Engineer: The target is a MADS-box domain-containing protein from Fusarium, with this sequence: MAVVENTCVRKRDRSNENFKKKWSTLKNNGLIIHQVYNAEVYVCIRRKGEKYEFKSTNKALPLSDEEKVGVTDIIYLL

The starting binder is a nanobody: QVQLQESGGGLVQAGGSLRLSCTTSGFTFSINVLSWFRQAPGEEREFVGAINWNNGRPDYADSVKGRFTISRDNAKNTFYLQMNSLKTEDTAVYYCAAYVFEESYDSYFKIYWGQGTQVTVSS

Computed backbone of the complex, before any changes:
């Protein structure tokens, strides 16, 4: 018997492919925002125990707790 | 070997039009963003516009919006900058740049530059 218990991973490949495509589009838009508006863009995604990060430059870092004091817009999805 | 080659530059009168091409070759990855930049003598390189590879949606610097259009032809691995209503201040060397996410370094786009093509707009 040579059955391998990897069917869950293969069954979820289309979901992961769709996620990767959406993530790629978001990263591309972050880069374009940086180019058009000279803005530093940082994006972080946590999904299924994985972490994904985009930085438009080395200086595009997540805000420290102190830096968050002056944030103009904070929006939570409830 | 990854290469970008611009072409289509030249001399054109103000109010005229010109179409630049950027031909890509040797890429083993999909291009994420293609951007056009320009540089006039004594100036820093200036962003002109970009196209998001995934959805074909372009965005432009304010100085060229409404006059310039970016498009692509996937069959020819070629990207275009259509420049209309040209002004003398559009005179510059124009560069295409391809931004590619390389998985081995993950967080940053790697940038591939062309060598540039001269556009001269005379009055």
């Amino acid at each position: 018997m040579a059955v391998v218990e990897n069917t869950c991973v293969r069954k979820r490949d289309r979901s992961n492919e769709n996620f990767k495509k959406k993530w790629s589009t978001l990263k591309n838009n972050g880069l374009i925002i940086h180019q058009v508006y000279n803005a530093e863009v940082y994006v972080c995604i946590r999904r299924k125990g994985e972490k994904y990060e985009f930085k438009s430059t080395n200086k595009a870092l997540p805000l420290s707790d102190e830096e968050k004091v002056g944030v103009t817009d904070i929006i939570y999805l409830l | 070997q990854v290469q970008l080659q611009e072409s289509g530059g030249g001399l054109v009168q103000a109010g005229g039009s010109l179409r630049l091409s950027c031909t890509t070759s040797g890429f083993t990855f999909s291009i994420n963003v293609l951007s056009w930049f320009r540089q006039a003598p004594g100036e820093e390189r200036e962003f002109v516009g970009a196209i998001n590879w995934n959805n074909g949606r372009p965005d432009y610097a304010d100085s060229v919006k409404g006059r310039f259009t970016i498009s692509r032809d996937n069959a020819k691995n070629t990207f275009y900058l259509q420049m209309n209503s040209l002004k003398t201040e559009d005179t510059a060397v124009y560069y295409c740049a391809a931004y590619v996410f390389e998985e081995s370094y993950d967080s940053y786009f790697k940038i591939y530059w062309g060598q540039g093509t001269q556009v001269t707009v005379s009055s």

Where do they meet?

Analyst: The structures are model-generated, and every effect on binding is predicted from them rather than measured. Numbering runs sequentially along each chain, without an antibody scheme. The binder's CDR1 and CDR2 loops and nearby framework cover a target helix from Ser24 to Val36, where polar Asn28, Asn29 and Gln35 surround hydrophobic Leu31 and Ile32. CDR3 touches that helix too, and reaches a target strand at Phe54 and Lys55.

Engineer: Each trial alters the best design so far, the parent. How would V33Y change the interaction with the target?

Analyst: It would weaken it, by prediction. The binder's Val33, in CDR1, nestles against target Asn28, Leu31 and Ile32. The tyrosine variant has no reliable pose, but a large ring probably overfills a space suited to valine.

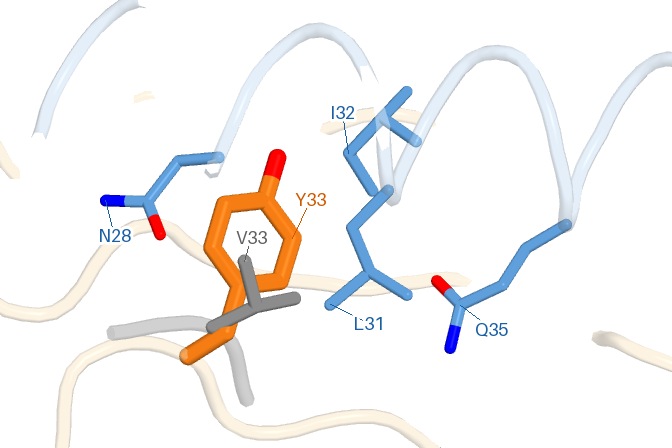
V33Y beside target Asn28, Leu31 and Ile32, with the old side chain gray, the new one orange and target residues blue. Only one of the repeated predictions is pictured each time, with dashes for its possible hydrogen bonds; the text follows the consensus of the predictions, so the two can differ.

Engineer: Does the binder bind better with S35N+N52D?

Analyst: No, it is predicted to bind worse. In the parent, Ser35 hydrogen-bonds to target Gln35, and Asn52 in CDR2 to target Asn28 and Asn29. The variant cannot be placed confidently. Asparagine may be too long at 35, and aspartate removes a hydrogen-bond donor at 52, but either substitution could be responsible.

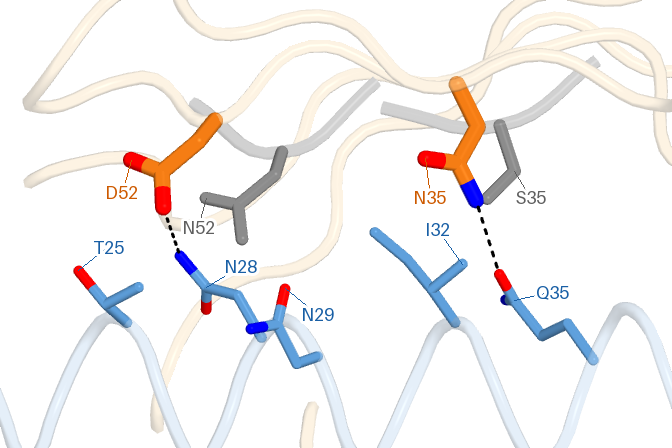
S35N+N52D with target Asn28, Asn29 and Gln35.

Engineer: Does N52L alone make it a weaker binder?

Analyst: Yes, a weaker one in the predictions, with no dependable pose. Leucine is close to asparagine in size, but its side chain cannot hydrogen-bond to target Asn28 and Asn29. That suggests filling the space is not enough here.

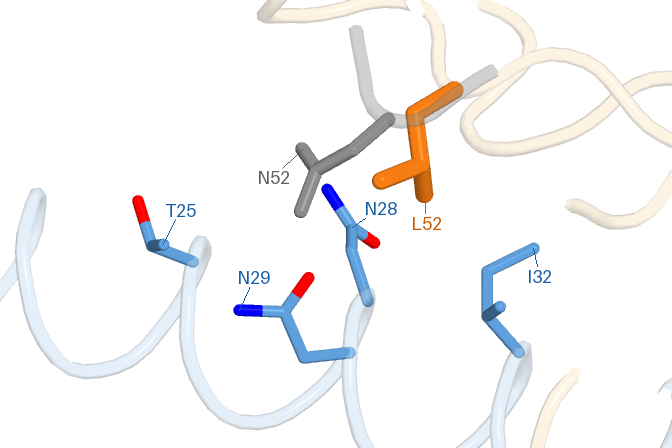
N52L with target Thr25, Asn28 and Asn29.

Engineer: Is Y108F likely to hurt the interaction?

Analyst: Yes, it is expected to hurt. The binder's Tyr108, in CDR3, lies against target Lys55 and Asn58 and hydrogen-bonds to them. Phenylalanine keeps the ring and drops the hydroxyl, so lost polar contact is a plausible cause, though there is no trustworthy pose to confirm it.

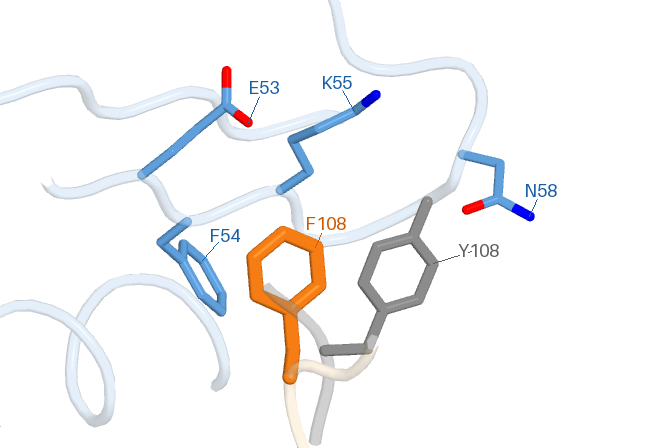
Y108F with target Lys55 and Asn58.

Engineer: How would N52Y change things?

Analyst: It would greatly weaken predicted binding. No convincing pose emerges. Like leucine, tyrosine gives up the amide that bonds to target Asn28 and Asn29, and its extra bulk may also crowd the helix.

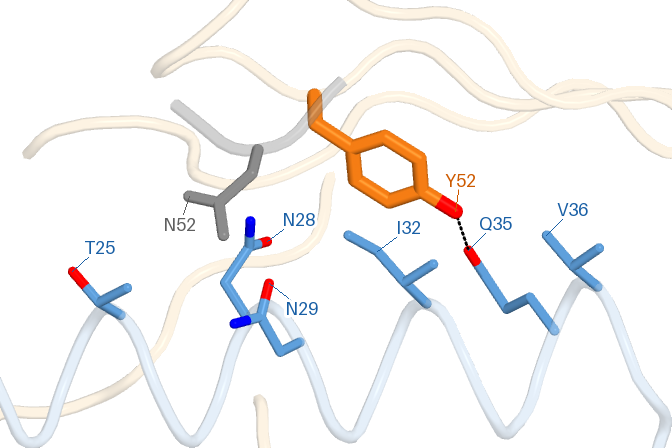
N52Y with target Asn28, Asn29 and Ile32.

Engineer: Is binding better with F101L?

Analyst: No, it is computed to be about the same. The binder's Phe101, in CDR3, only grazes target Lys27, while leucine settles against it. Elsewhere, binder Tyr108 loses its hydrogen bond to target Asn58. The changes may offset each other or simply matter little, and the starting design remains the parent.

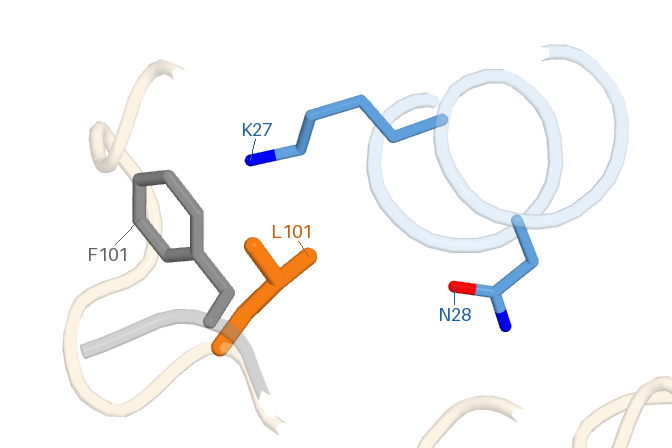
F101L with target Lys27 and Asn28.

Engineer: Does V33F make the binder weaker?

Analyst: Yes, weaker as modelled, and its placement is uncertain. Phenylalanine is hydrophobic, as target Leu31 and Ile32 are, yet it fares poorly just as tyrosine does. That points to the ring's size as the difficulty at binder position 33.

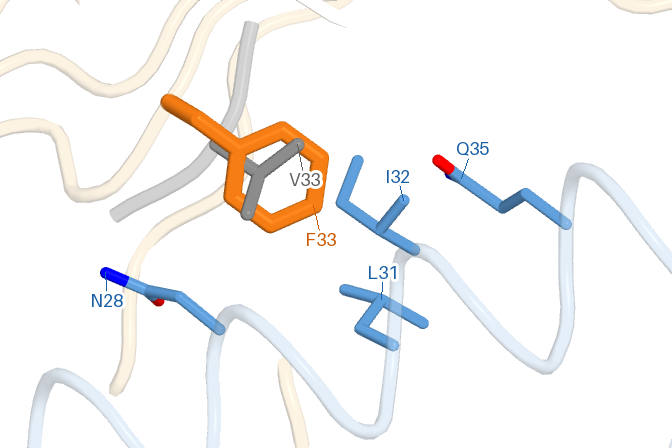
V33F with target Asn28, Leu31 and Ile32.

Engineer: Is S104L+Y105R likely to hurt?

Analyst: No, it is predicted to help, and this becomes the parent. Neither original CDR3 residue has a lasting contact with the target. Now Leu104 sits among target Lys20, Trp23, Ser24 and Tyr52, with backbone hydrogen bonds to Trp23 and Lys27. Binder Arg105 forms a salt bridge with target Glu50 and leans on Tyr52.

The binder's Asp106 also gains a backbone hydrogen bond to target Lys27. In exchange, binder Asn32 keeps only its backbone bond with target Asn28, and binder Tyr108 loses its bond to target Asn58. The wider grip across helix and strand probably outweighs those losses, though this trial cannot divide the credit.

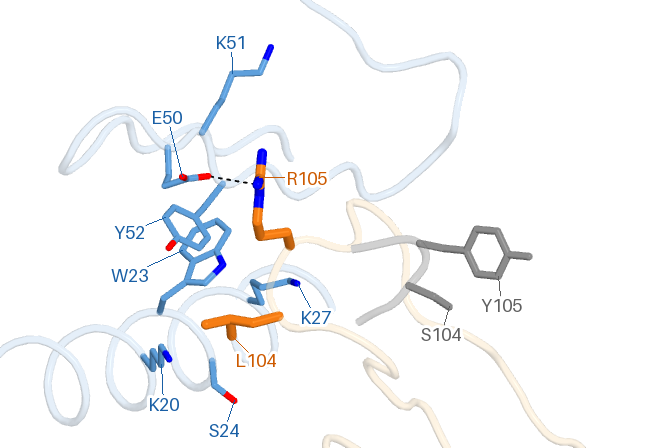
S104L+Y105R, with the old binder laid onto the new pose, near target Lys20, Trp23, Glu50 and Tyr52.

Engineer: How would L104D change the interaction?

Analyst: It would weaken it, the predictions say. Aspartate makes a salt bridge with target Lys20 and keeps the backbone bond to Lys27, but gives up leucine's packing. Binder Arg105 also leaves target Tyr52, and binder Asp106 loses its bond to target Lys27. Despite added contacts from binder Asn32 and Phe101, a charge seems a poor trade for nonpolar contact with the target's Trp23 and Tyr52 rings.

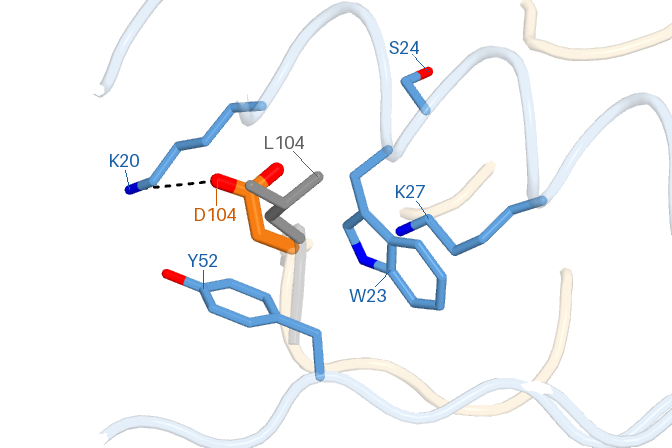
L104D with target Lys20, Trp23, Lys27 and Tyr52.

Engineer: Does it bind better with N32L?

Analyst: No, predicted binding is far worse, without a credible pose. In this parent, Asn32 in CDR1 has only a backbone hydrogen bond with target Asn28, so the contacts don't explain so large a drop. Perhaps asparagine supports the loop's shape or better suits the polar surroundings.

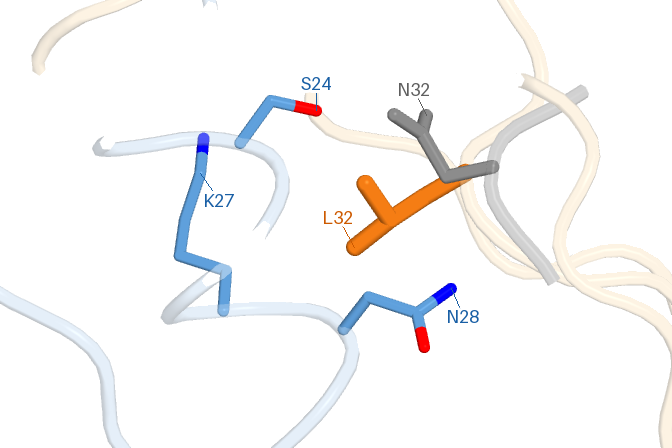
N32L with target Ser24, Lys27 and Asn28.

Engineer: Does F109W make it a weaker binder?

Analyst: Yes, it is modelled as weaker. The binder's Phe109 spans target Lys27, Asn28 and Leu31 on the helix and Phe54 on the strand. Tryptophan keeps Leu31 and Phe54 but exchanges the others for target Ser56. Neighbouring binder Tyr108 loses its packing against target Lys55 and Thr57. Although binder Asn32 and Phe101 gain contacts, the larger ring appears to unsettle this part of CDR3.

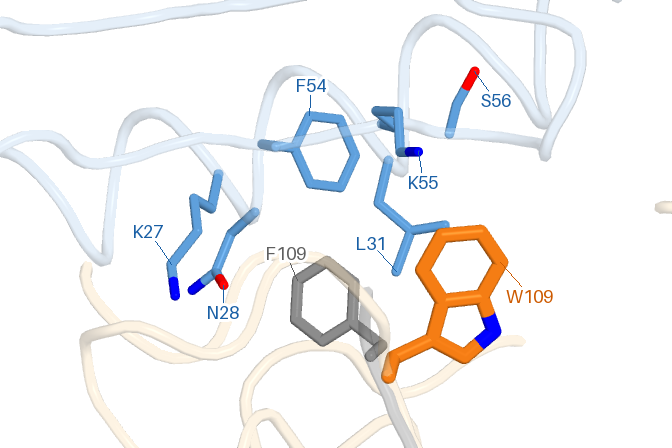
F109W with target Lys27, Leu31, Phe54 and Ser56.

Engineer: Is S107T likely to hurt the interaction?

Analyst: No, it is expected to help, and it joins the parent. The binder's Ser107 pairs with target Lys55 through a hydrogen bond between their backbones. Threonine preserves that and adds close contact with target Glu53, Phe54 and Lys55. Its extra methyl probably improves the fit, and its branched shape generally suits an extended backbone beside a strand.

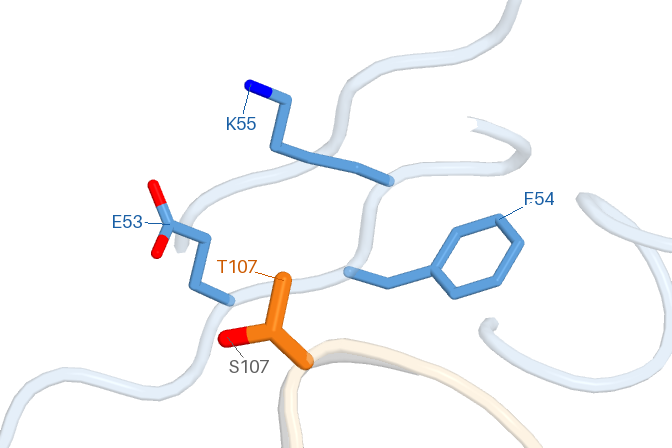
S107T with target Glu53, Phe54 and Lys55.

Engineer: What would R105Y do to the interaction?

Analyst: It would weaken it sharply, by prediction. Tyrosine still rests against target Glu50 and Tyr52, but a hydrogen bond replaces the salt bridge to Glu50. Binder Leu104 also loses its hold on target Trp23, and binder Phe101 on target Ser24, while binder Asn32 gains contacts. Both the missing charge and a disturbed loop may contribute.

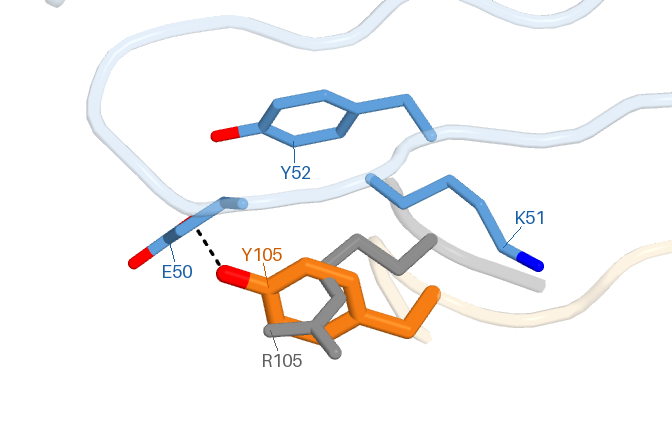
R105Y with target Glu50, Lys51 and Tyr52.

Engineer: Does the binder do better with L104W+Y108F?

Analyst: No, computed binding is worse. Trp104 reaches target Phe19 and retains Lys20, Trp23 and Tyr52, but loses Ser24 and the backbone bond to Trp23. Binder Phe108 touches target Lys55, Thr57 and Asn58, just as tyrosine does. Tryptophan may be too bulky, but Y108F is already unfavorable alone in the starting design, so the loss cannot be pinned on L104W.

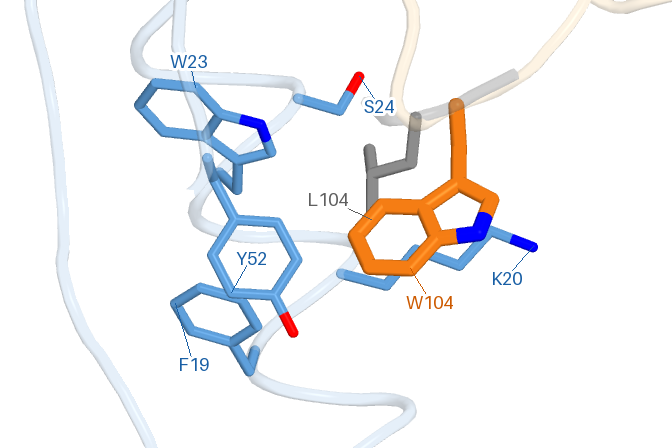
L104W with target Phe19, Lys20, Trp23 and Tyr52.

Engineer: Does N32F+N52P make it weaker?

Analyst: Yes, much weaker in the predictions, with no settled pose. Both binder asparagines engage target Asn28, and Asn52 also bonds to target Asn29. Phenylalanine adds nonpolar bulk, while proline removes an amide side chain and restricts the backbone. Each position is sensitive to other single substitutions, so either could account for this.

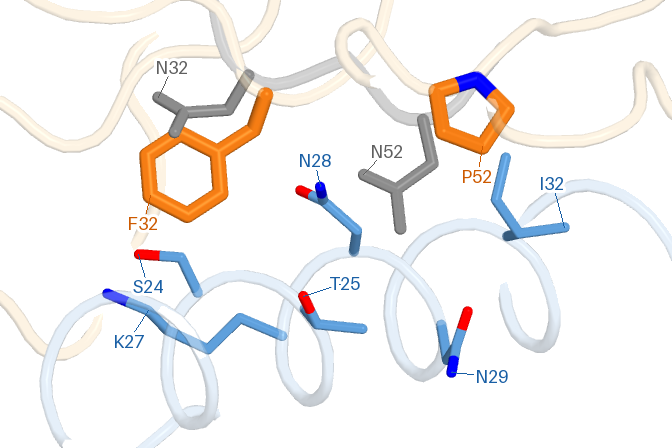
N32F+N52P with target Ser24, Asn28 and Asn29.

Engineer: Is I111R likely to hurt?

Analyst: No, it is predicted to help, and it is carried forward. Neither isoleucine nor arginine at this CDR3 position makes a persistent target contact. Binder Asn32 gains a hydrogen bond to target Ser24 and packing against Asn28, but those also appear in losing variants. The contacts leave this improvement unexplained.

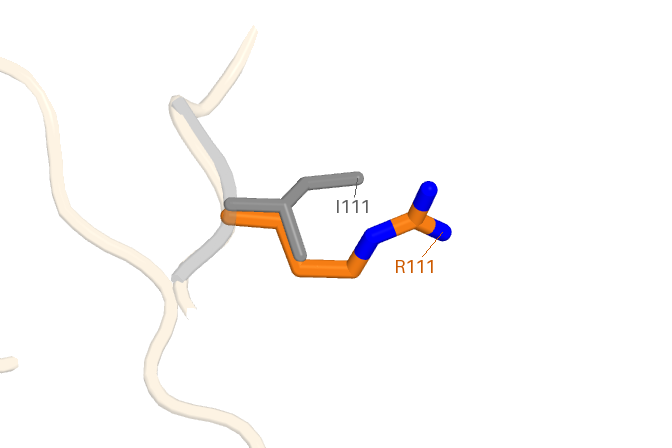
I111R, with no target residue close enough to be drawn.

Engineer: How would R105S change the interaction?

Analyst: It would weaken the modelled binding. Serine loses the salt bridge to target Glu50 and the contact with Tyr52, and makes no steady replacement. Binder Asn32 also gives up its regained contacts. Together with R105Y, this suggests that the position needs both reach and positive charge.

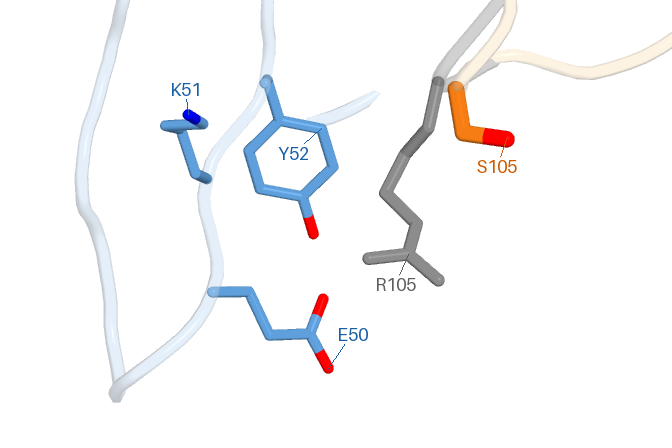
R105S with target Glu50, Lys51 and Tyr52.

Engineer: Does it bind better with D106W?

Analyst: No, it is predicted to bind far worse. The backbone hydrogen bond between binder Asp106 and target Lys27 disappears, and tryptophan merely brushes target Glu53. Binder Phe101 and Leu104 both lose contact with target Ser24. Since a backbone bond and neighbouring contacts go together, the bulky ring probably reshapes the loop.

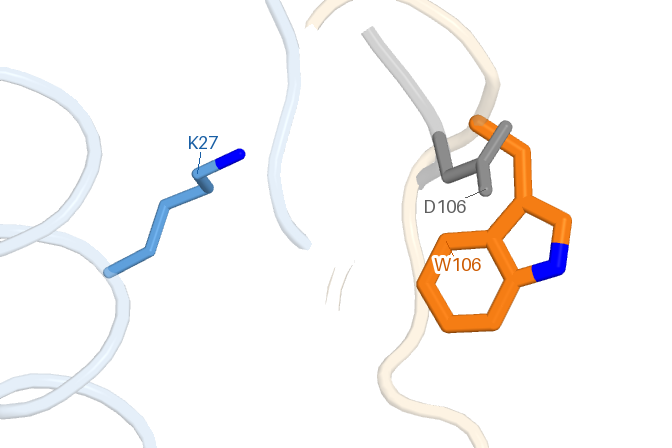
D106W with target Lys27.

Engineer: Which design comes out best overall?

Analyst: The one carrying S104L+Y105R+S107T+I111R, all in CDR3. Its predicted binding is far better than the starting design's, with moderate confidence in the modelled interface. Its sequence is: QVQLQESGGGLVQAGGSLRLSCTTSGFTFSINVLSWFRQAPGEEREFVGAINWNNGRPDYADSVKGRFTISRDNAKNTFYLQMNSLKTEDTAVYYCAAYVFEELRDTYFKRYWGQGTQVTVSS

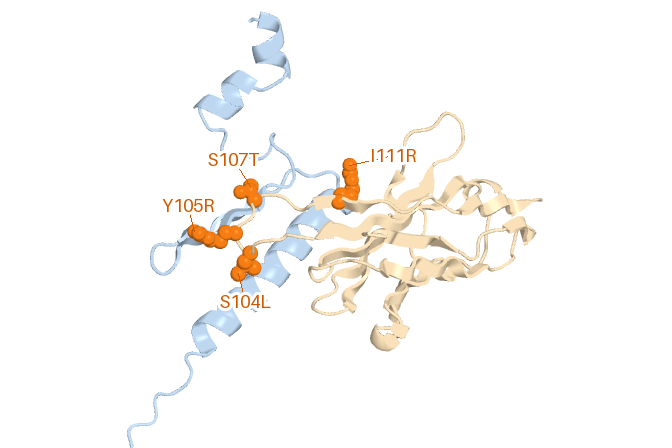
The whole final complex, with the target pale blue, the binder pale orange and the side chains that differ from the start as orange spheres.

Engineer: So what does this target want from a binder?

Analyst: Along the helix, the predictions favor compact side chains: asparagine at binder positions 32 and 52 beside target Asn28, and valine at 33 against target Leu31 and Ile32. The binder's Ser35, Asn54 and Tyr99 add hydrogen bonds there, though none is varied alone.

In CDR3, they favor a loop that engages helix and strand together. That means binder Leu104 against target Trp23 and Tyr52, binder Arg105 paired with target Glu50, and binder Asp106 keeping its backbone bond to target Lys27. Along the strand, the binder does best with threonine at 107, tyrosine at 108 and phenylalanine at 109. Arginine at 111 is favored too, for unclear reasons.

The predictions argue against hydrophobic replacements for the binder's Asn32 and Asn52, aromatic rings at 33, aspartate at 104, losing the charge at 105 or the hydroxyl at 108, and tryptophan at 106 or 109.